Client: The target is the IrrE N-terminal-like domain-containing protein from Pseudomonadota.

Target sequence: MADLHLVDRIVGFLRDLGLPVHEGEVIAGFLPGIAIRGGGLVVDTARLSHPGDLLHEAGHLAVMAPAQRLQADGDVSSDGGEEMAAIAWSYAAAESLSLPLEVLFHEQGYRGQAAWLREHFRESRQGRLGVPLLVYFGMTDSPDQERDTGFPAMCHWLRPA

Starting binder: MDMEHIVDLFLSDADGDYERAVELFADYLKSLIKFSKDPKEAYEDAAEQMEEFLKVLEEKENQ

Co-folded model of the target and the binder:
């Protein structure tokens, strides 16, 4: 059973960014307890196994161009560029919420690569997967510039164009 | 870059399908090129990364 206080914190964060999040029944789907509907998320707290997966799925919506996001419904994991940008976005979200990275990059996902992803985002200075796309989308600044505004800080949580 | 882990990550996204993993990695590299302000350098970097990705993937296929 997912930690309901943690789920509430994540859902509140996503709603504050402007992403629609509804509670509902999700019987089947790409991830337990999460569905993409109408440019937002449907969360089934009874079936949700890993609250951090909400940030991963929200990341897909966040990095879409606005028109594409509004029409998003169902499976959104068909584009490798979007996937990598979503992973980087989800890391920034976990940092903003002060979540342990183990909540986001948990051992039941990522086909055994969760520990590597945690190390990758904690310690890499250049070549962090997906971050160049977030910079190109105008959602953050390059971390190489040694500025307070650089990734994982975000100036736009939803891709503006 | 730790290409062995990157290949495993893309294989995870591809549900173990090697051809699909290559397509997903190519999608990522194409996005980097498309949005880069230095497309020649981005293309050269992408070519090197794809070569290494395919080498690691071939090694896994032979295991």
């Amino acid at each position: 059973m997912a930690d309901l206080h943690l789920v509430d914190r994540i859902v509140g964060f996503l709603r504050d960014l402007g992403l629609p999040v509804h509670e509902g029944e999700v019987i089947a789907g790409f991830l337990p307890g999460i569905a993409i509907r109408g440019g937002g998320l449907v969360v089934d707290t009874a079936r949700l196994s890993h609250p951090g997966d909400l940030l991963h799925e929200a990341g897909h919506l966040a990095v879409m161009a606005p028109a594409q996001r509004l029409q998003a419904d169902g499976d959104v994991s068909s584009d490798g560029g979007e996937e990598m940008a979503a992973i980087a976005w989800s890391y920034a979200a976990a940092e903003s919420l002060s979540l342990p990275l183990e909540v986001l990059f948990h051992e039941q996902g990522y086909r055994g690569q969760a520990a590597w992803l945690r190390e990758h985002f904690r310690e890499s200075r250049q070549g962090r997967l997906g971050v160049p796309l977030l910079v190109y989308f105008g959602m953050t600044d390059s971390p190489d510039q040694e500025r307070d505004t650089g990734f994982p800080a975000m100036c736009h949580w939803l891709r503006p164009a | 870059m730790d290409m062995e882990h990157i290949v495993d990550l893309f294989l995870s996204d591809a549900d173990g399908d090697y051809e699909r993993a290559v397509e997903l990695f190519a999608d990522y590299l194409k996005s980097l090129i498309k949005f880069s302000k230095d497309p020649k350098e981005a293309y050269e970097d992408a070519a090197e990364q794809m070569e290494e990705f395919l080498k690691v993937l071939e090694e896994k296929e032979n295991q």

Consultant: All structures and binding effects here are computed estimates that experiments would have to confirm.

Client: Say whether binding rises with phenylalanine in place of the binder's His5 and methionine in place of both Tyr28 and Phe35.

Consultant: It doesn't; predicted binding falls sharply. His5, in the first helix, hydrogen-bonds to target Gln113. In the second, Tyr28 lies against target Met84 and Leu133 and hydrogen-bonds to the Gly130 backbone, while Phe35 meets target Tyr136 and Phe137. Neither hydrogen bond is available to the replacements, but no reliable pose emerges to confirm a cause.

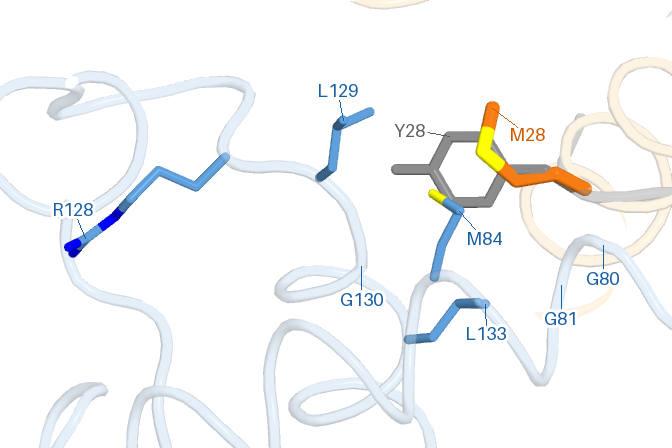
Methionine (orange) in place of Tyr28 (gray), overlaid on the earlier pose, with target Met84, Gly130 and Leu133 (blue). Each close-up shows one of several predicted models, with close polar atoms joined by dashes; the text counts only contacts that most of the models share.

Client: Is a candidate with asparagine in place of Asp8, alanine in place of Ser12 and isoleucine in place of Phe35 stronger or weaker?

Consultant: Stronger, by prediction, so it becomes the template. On the first helix, Asn8 and Ala12 keep their predecessors' contacts with target Gln113 and Arg111. Ile35 keeps target Tyr136 and trades Phe137 for Pro132 and Leu133. A compact, branched side chain may suit that hydrophobic patch, though the credit is shared.

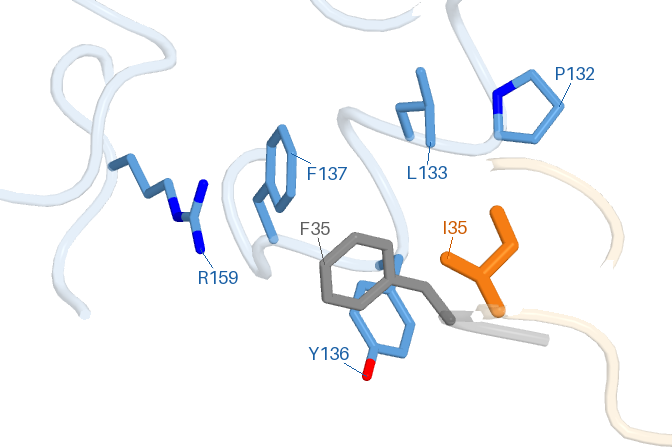
Isoleucine in place of Phe35, with target Pro132, Leu133 and Tyr136.

Client: Does the interface suffer with phenylalanine in place of both Leu24 and Leu32, and isoleucine in place of Tyr28?

Consultant: Yes, predicted binding suffers badly, and no dependable pose is found. These second-helix leucines rest on target Gly80 and Pro132, respectively. Rings might crowd those spots, while isoleucine lacks Tyr28's reach and hydroxyl.

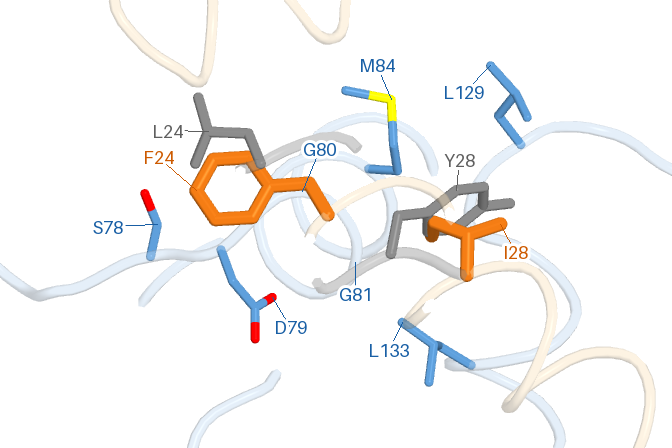
Isoleucine in place of Tyr28 and phenylalanine in place of Leu24, with target Gly80 and Met84.

Client: Do serine in place of Ala12 and lysine in place of Asp13 raise binding?

Consultant: They don't; the prediction is far worse. Ala12 touches target Arg111, and Asp13 sits near target Glu83, a like charge. Lysine looks complementary, yet the binder shifts pose and neither new residue holds a steady contact. Charge pairing alone doesn't explain this.

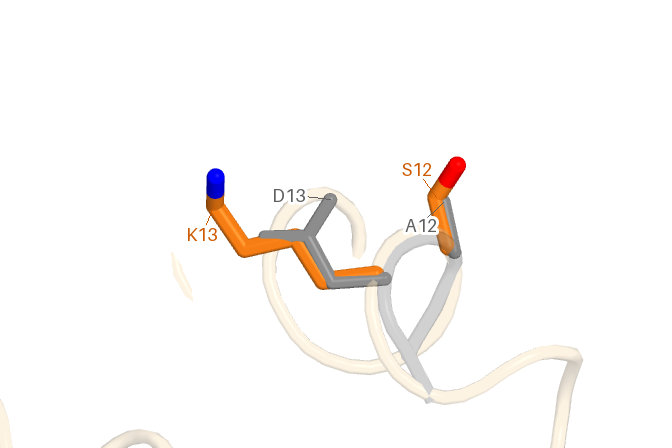
Serine in place of Ala12 and lysine in place of Asp13, with the old binder overlaid on the new pose.

Client: Which describes methionine in place of Leu9, tyrosine in place of Asp13 and phenylalanine in place of Leu24: stronger or weaker?

Consultant: Much weaker, as modelled. Met9, in the first helix, adds target Trp116, Tyr13 hydrogen-bonds to target Glu83, and Phe24 spreads onto target Asp79 and Glu83. The binder's Asn8 loses target Gln113, but the contacts hardly explain so large a drop.

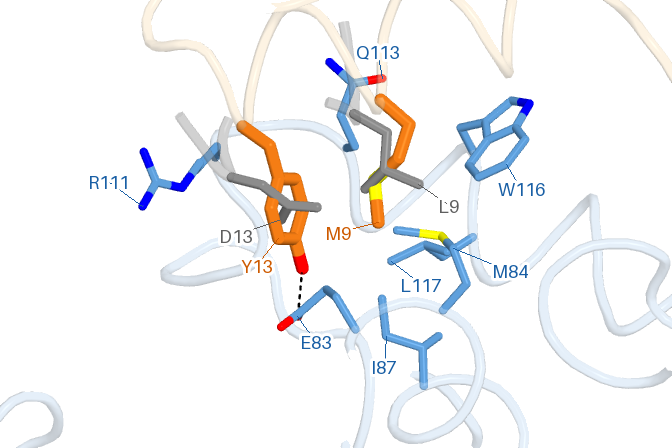
Methionine in place of Leu9 and tyrosine in place of Asp13, with target Glu83, Met84 and Trp116.

Client: Can you tell me whether methionine in place of Leu9, alone, damages the interface?

Consultant: Yes, computed binding suffers severely. Leu9 nestles against target Met84, Gln113 and Leu117; methionine keeps these and adds Trp116 and Leu129. Touching more is not fitting better: I infer that this site prefers leucine's branched shape to a longer, flexible chain.

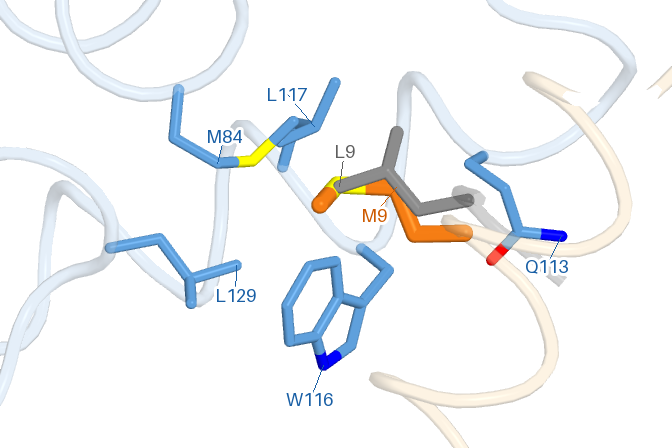
Methionine in place of Leu9, with target Met84, Trp116 and Leu117.

Client: Say whether tyrosine in place of Leu24, serine in place of Tyr28 and valine in place of Ile35 raise binding.

Consultant: They don't; predicted binding plunges, leaving no trustworthy pose. Serine is probably too short to replace Tyr28 between target Met84 and Leu133. Valine also offers target Pro132 less surface, and tyrosine adds bulk by target Gly80.

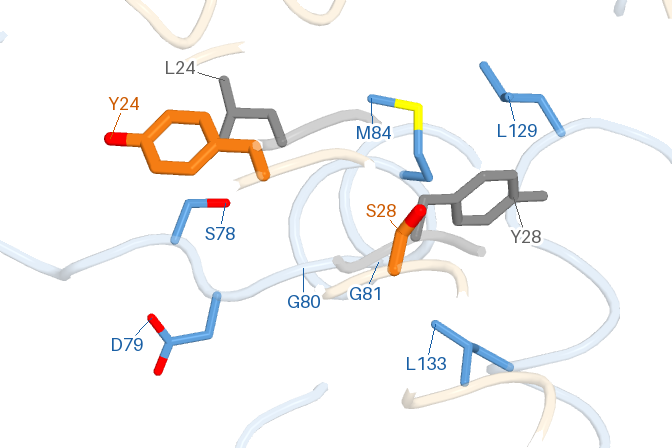
Serine in place of Tyr28 and tyrosine in place of Leu24, with target Gly80, Met84 and Leu133.

Client: With threonine in place of Ile6 and proline in place of Leu24, is the binder stronger or weaker?

Consultant: Far weaker, by prediction. First-helix Ile6 leans on target Trp116, a contact the smaller, polar threonine doesn't sustain. Pro24 only grazes target Gly80 and Gly81 and, lacking a backbone amide hydrogen, may distort its helix.

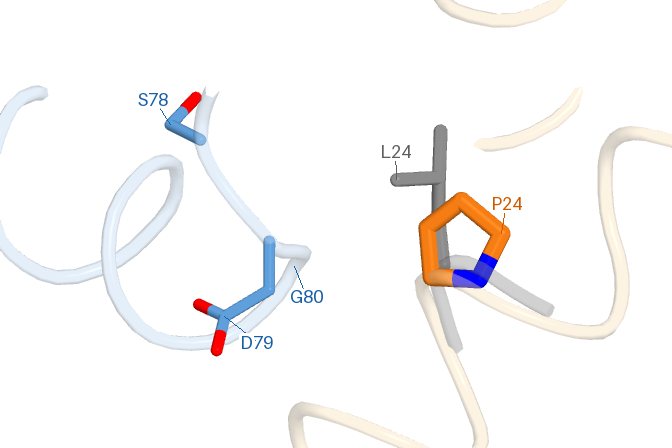
Proline in place of Leu24, with target Ser78, Asp79 and Gly80.

Client: Is the interface harmed by methionine in place of Phe10, tryptophan in place of Asp15 and valine in place of Tyr28?

Consultant: Yes, predicted binding suffers greatly, and the pose is uncertain. First-helix Phe10 and Tyr28 both press on target Met84, while Asp15, in the connecting loop, brushes target Arg111. Removing both rings plausibly leaves Met84 poorly covered.

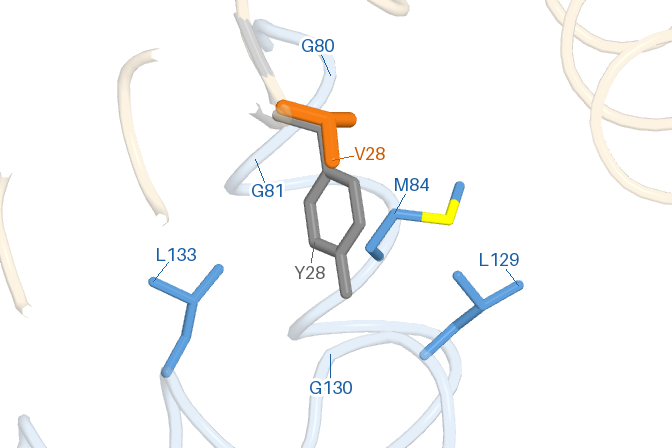
Valine in place of Tyr28, overlaid on the earlier pose, with target Met84 and Leu133.

Client: Does methionine in place of His5 raise binding?

Consultant: It doesn't; it lowers the computed binding. In the template, His5 rests on target Trp116. Methionine keeps that contact and also reaches target His120, so lost packing is not the explanation. A polar residue may suit this spot better.

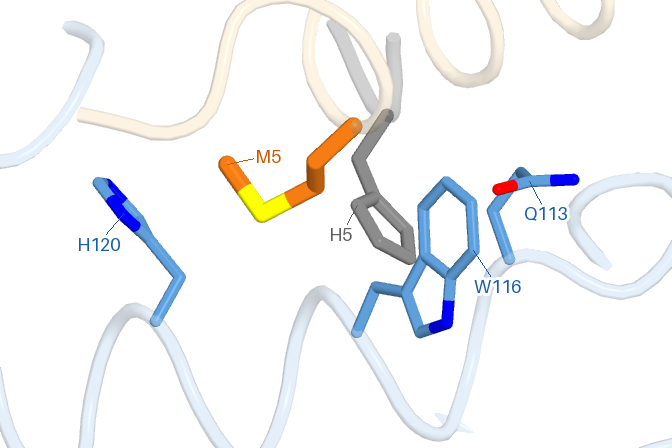
Methionine in place of His5, with target Trp116 and His120.

Client: Do serine in place of Asn8, tryptophan in place of Leu9 and tyrosine in place of Ala12 make a stronger or weaker binder?

Consultant: A much weaker one is predicted, with no convincing pose. The originals face target Gln113, Met84 and Arg111, respectively. Two large rings may overfill this side of the first helix.

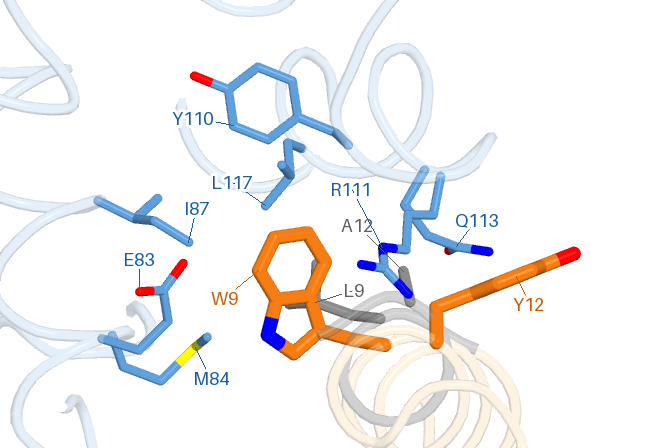
Tryptophan in place of Leu9 and tyrosine in place of Ala12, with target Met84 and Arg111.

Client: Would tryptophan in place of Ser31 damage the interface?

Consultant: No, predicted binding benefits, and this candidate becomes the template. Ser31, in the second helix, touches only target Leu133. Tryptophan extends across target Gly81, Leu133, Tyr136 and Phe137 and hydrogen-bonds to Asp79. It apparently fills vacant hydrophobic space while satisfying its ring NH, although the binder's Ile35 gives up target Leu133.

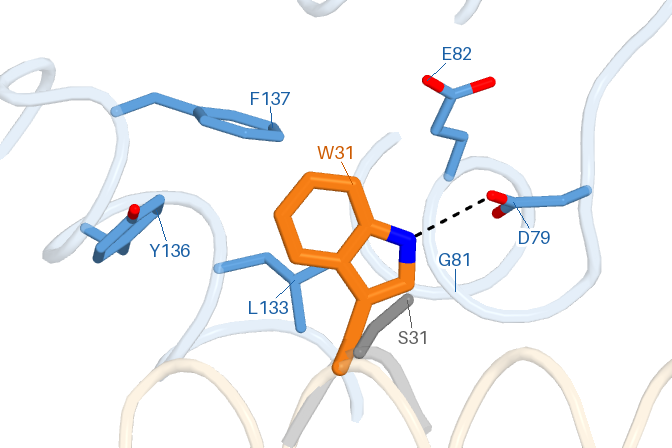
Tryptophan in place of Ser31, with target Asp79, Leu133, Tyr136 and Phe137.

Client: Say whether asparagine in place of His5 and leucine in place of Asp13 raise binding.

Consultant: They do in the prediction, and both enter the template. Asn5 stays against target Trp116, which the binder's Leu9 now also touches. Leu13 packs against target Glu83 without aspartate's like charge. Relieved repulsion is a plausible reason, but neither substitution is tested alone.

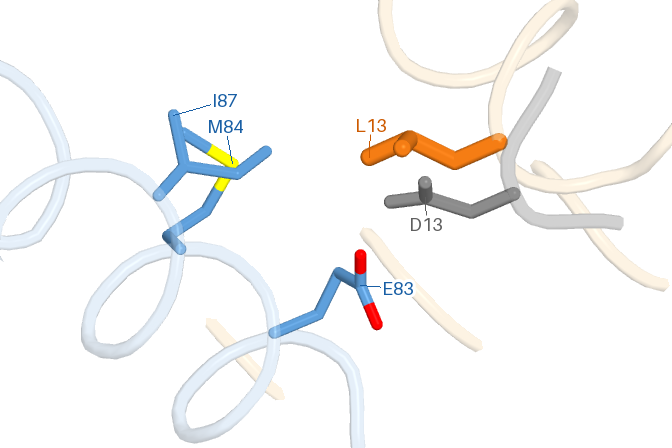
Leucine in place of Asp13, with target Glu83, Met84 and Ile87.

Client: Is the candidate stronger or weaker with leucine in place of Ile6, histidine in place of Phe10 and glutamine in place of Arg20?

Consultant: Far weaker, as computed, and without a settled pose. Ile6 meets target Trp116, Phe10 meets target Met84, and second-helix Arg20 skims target Ser78. Polar histidine may be a poor partner for Met84, though the effects can't be separated.

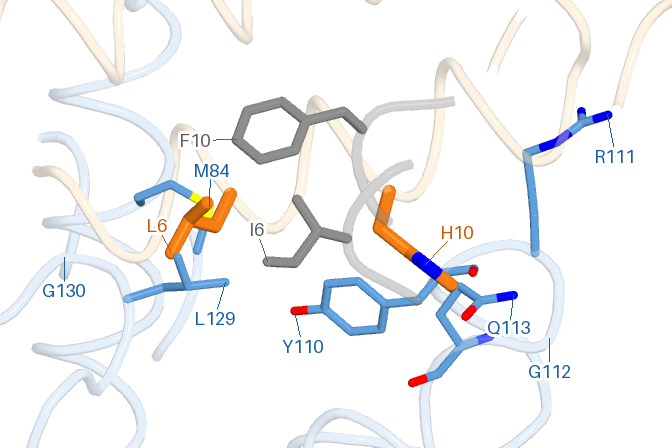
Leucine in place of Ile6 and histidine in place of Phe10, overlaid on the earlier pose, with target Met84 and Gln113.

Client: Do tryptophan in place of Leu13, glutamine in place of Asp15 and glutamate in place of Leu24 hurt the interface?

Consultant: Yes, modelled binding suffers heavily. Trp13 adds target Met84 and Ile87, but neutral Gln15 forfeits the salt bridge Asp15 makes with target Arg111 in this template. Glu24 hydrogen-bonds to the target's Gly80 backbone, which the binder's Asp27 no longer does, and brings negative charge to an acidic region. Those costs may outweigh the added packing.

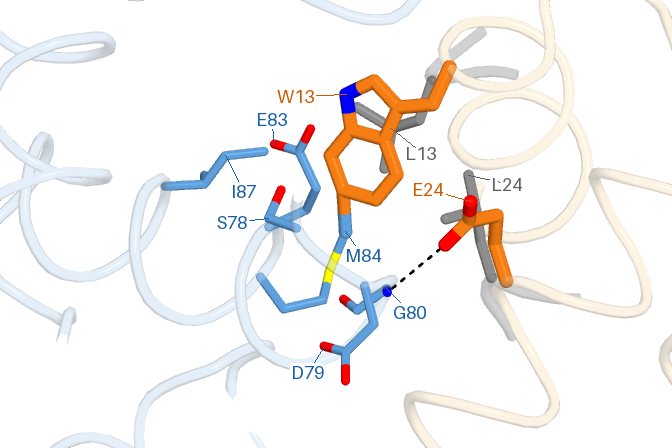
Tryptophan in place of Leu13 and glutamate in place of Leu24, with target Gly80, Glu83 and Met84.

Client: Does binding rise with isoleucine in place of Leu9, leucine in place of Tyr28 and lysine in place of Trp31?

Consultant: It doesn't; predicted binding collapses, with no credible pose. The candidate removes both rings lying against target Leu133 and reshapes the side chain meeting target Leu117. Lysine could pair with target Asp79, but is unlikely to replace tryptophan's broad surface.

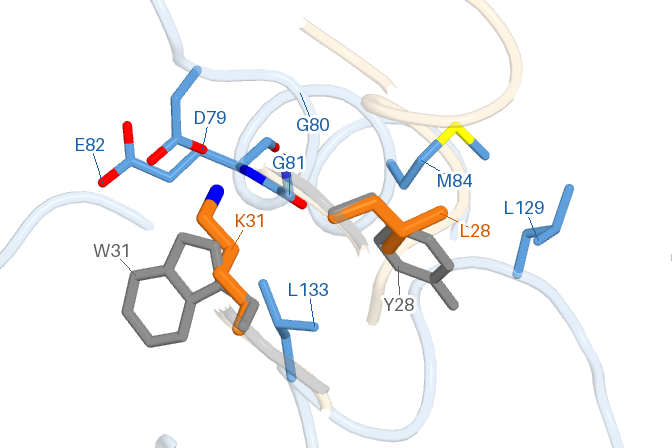
Leucine in place of Tyr28 and lysine in place of Trp31, overlaid on the earlier pose, with target Asp79 and Leu133.

Client: Which fits lysine in place of Asn5, tyrosine in place of Asp15 and tryptophan in place of Ile35: stronger or weaker?

Consultant: Much weaker, by prediction, and the binder docks differently. Lys5 loses target Trp116, Tyr15 loses the salt bridge, and Trp35 leaves the target's Pro132 patch, merely grazing Arg111. Tryptophan may be too bulky there.

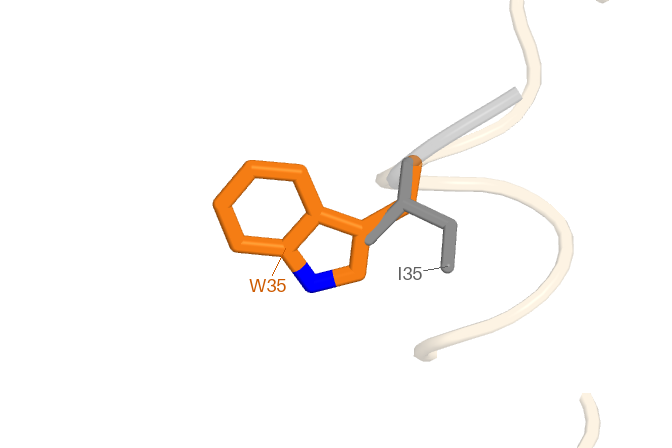
Tryptophan in place of Ile35, with the old binder overlaid on the new pose.

Client: Can you tell me whether tyrosine in place of Trp31, glutamate in place of Lys34 and phenylalanine in place of Ile35 damage the interface?

Consultant: Yes, predicted binding suffers greatly. Tyr31 keeps the hydrogen bond to target Asp79 but loses Tyr136 and Phe137. Along the same helix, Glu34 drops lysine's faint contact with target Tyr136, and Phe35 misses target Pro132. The hydrogen bond seems insufficient without the surrounding packing.

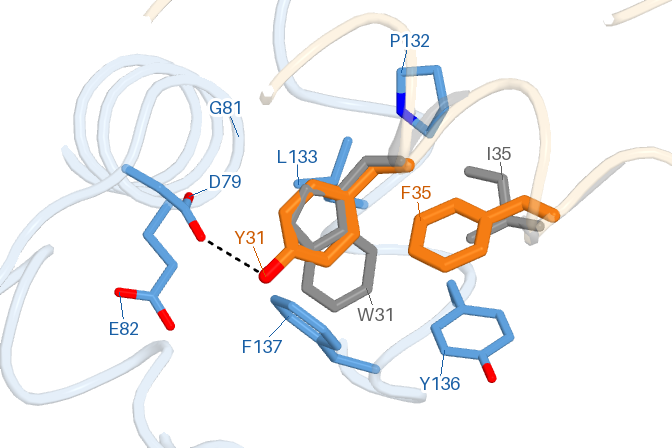
Tyrosine in place of Trp31 and phenylalanine in place of Ile35, with target Asp79, Pro132 and Tyr136.

Client: Which design is best overall?

Consultant: The template carrying Asn5, Asn8, Ala12, Leu13, Trp31 and Ile35, predicted to bind far better than the start, with a confidently modelled interface.

Final sequence: MDMENIVNLFLALADGDYERAVELFADYLKWLIKISKDPKEAYEDAAEQMEEFLKVLEEKENQ

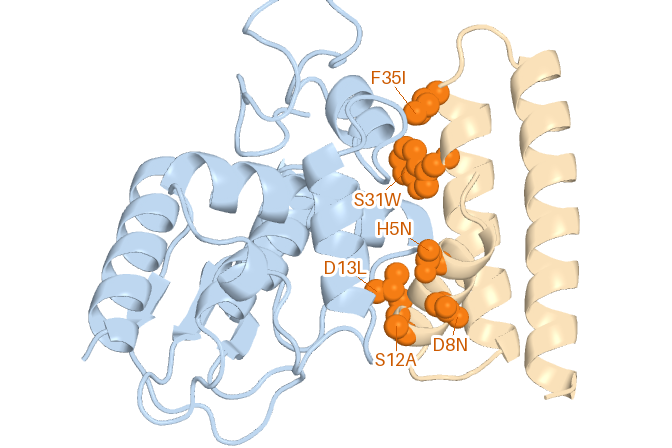
The final complex, target pale blue and binder pale orange, with side chains that differ from the start as orange spheres.

Client: What does this target want from a binder?

Consultant: On the binder's first helix, the predictions favor Leu9 against target Met84, Trp116 and Leu117, flanked by hydrophobic Ile6 and Phe10. They lean toward polar residues at 5 and 8, a small one at 12 and uncharged leucine at 13, beside target Glu83. In the loop, Asp15 pairs with target Arg111.

On the second helix, they favor Leu24 over target Gly80, Tyr28 bonded to the target's Gly130 backbone, Trp31 spanning target Asp79 to Phe137, and Leu32 and Ile35 on target Pro132.

They disfavor methionine at 5 or 9. Every candidate replacing Leu24, Tyr28 or Asp15 also fares poorly, though always with other substitutions present. Extra contacts alone are no guide; the clearest predicted gain from a single substitution comes where a large ring appears to fill open space and also makes a hydrogen bond.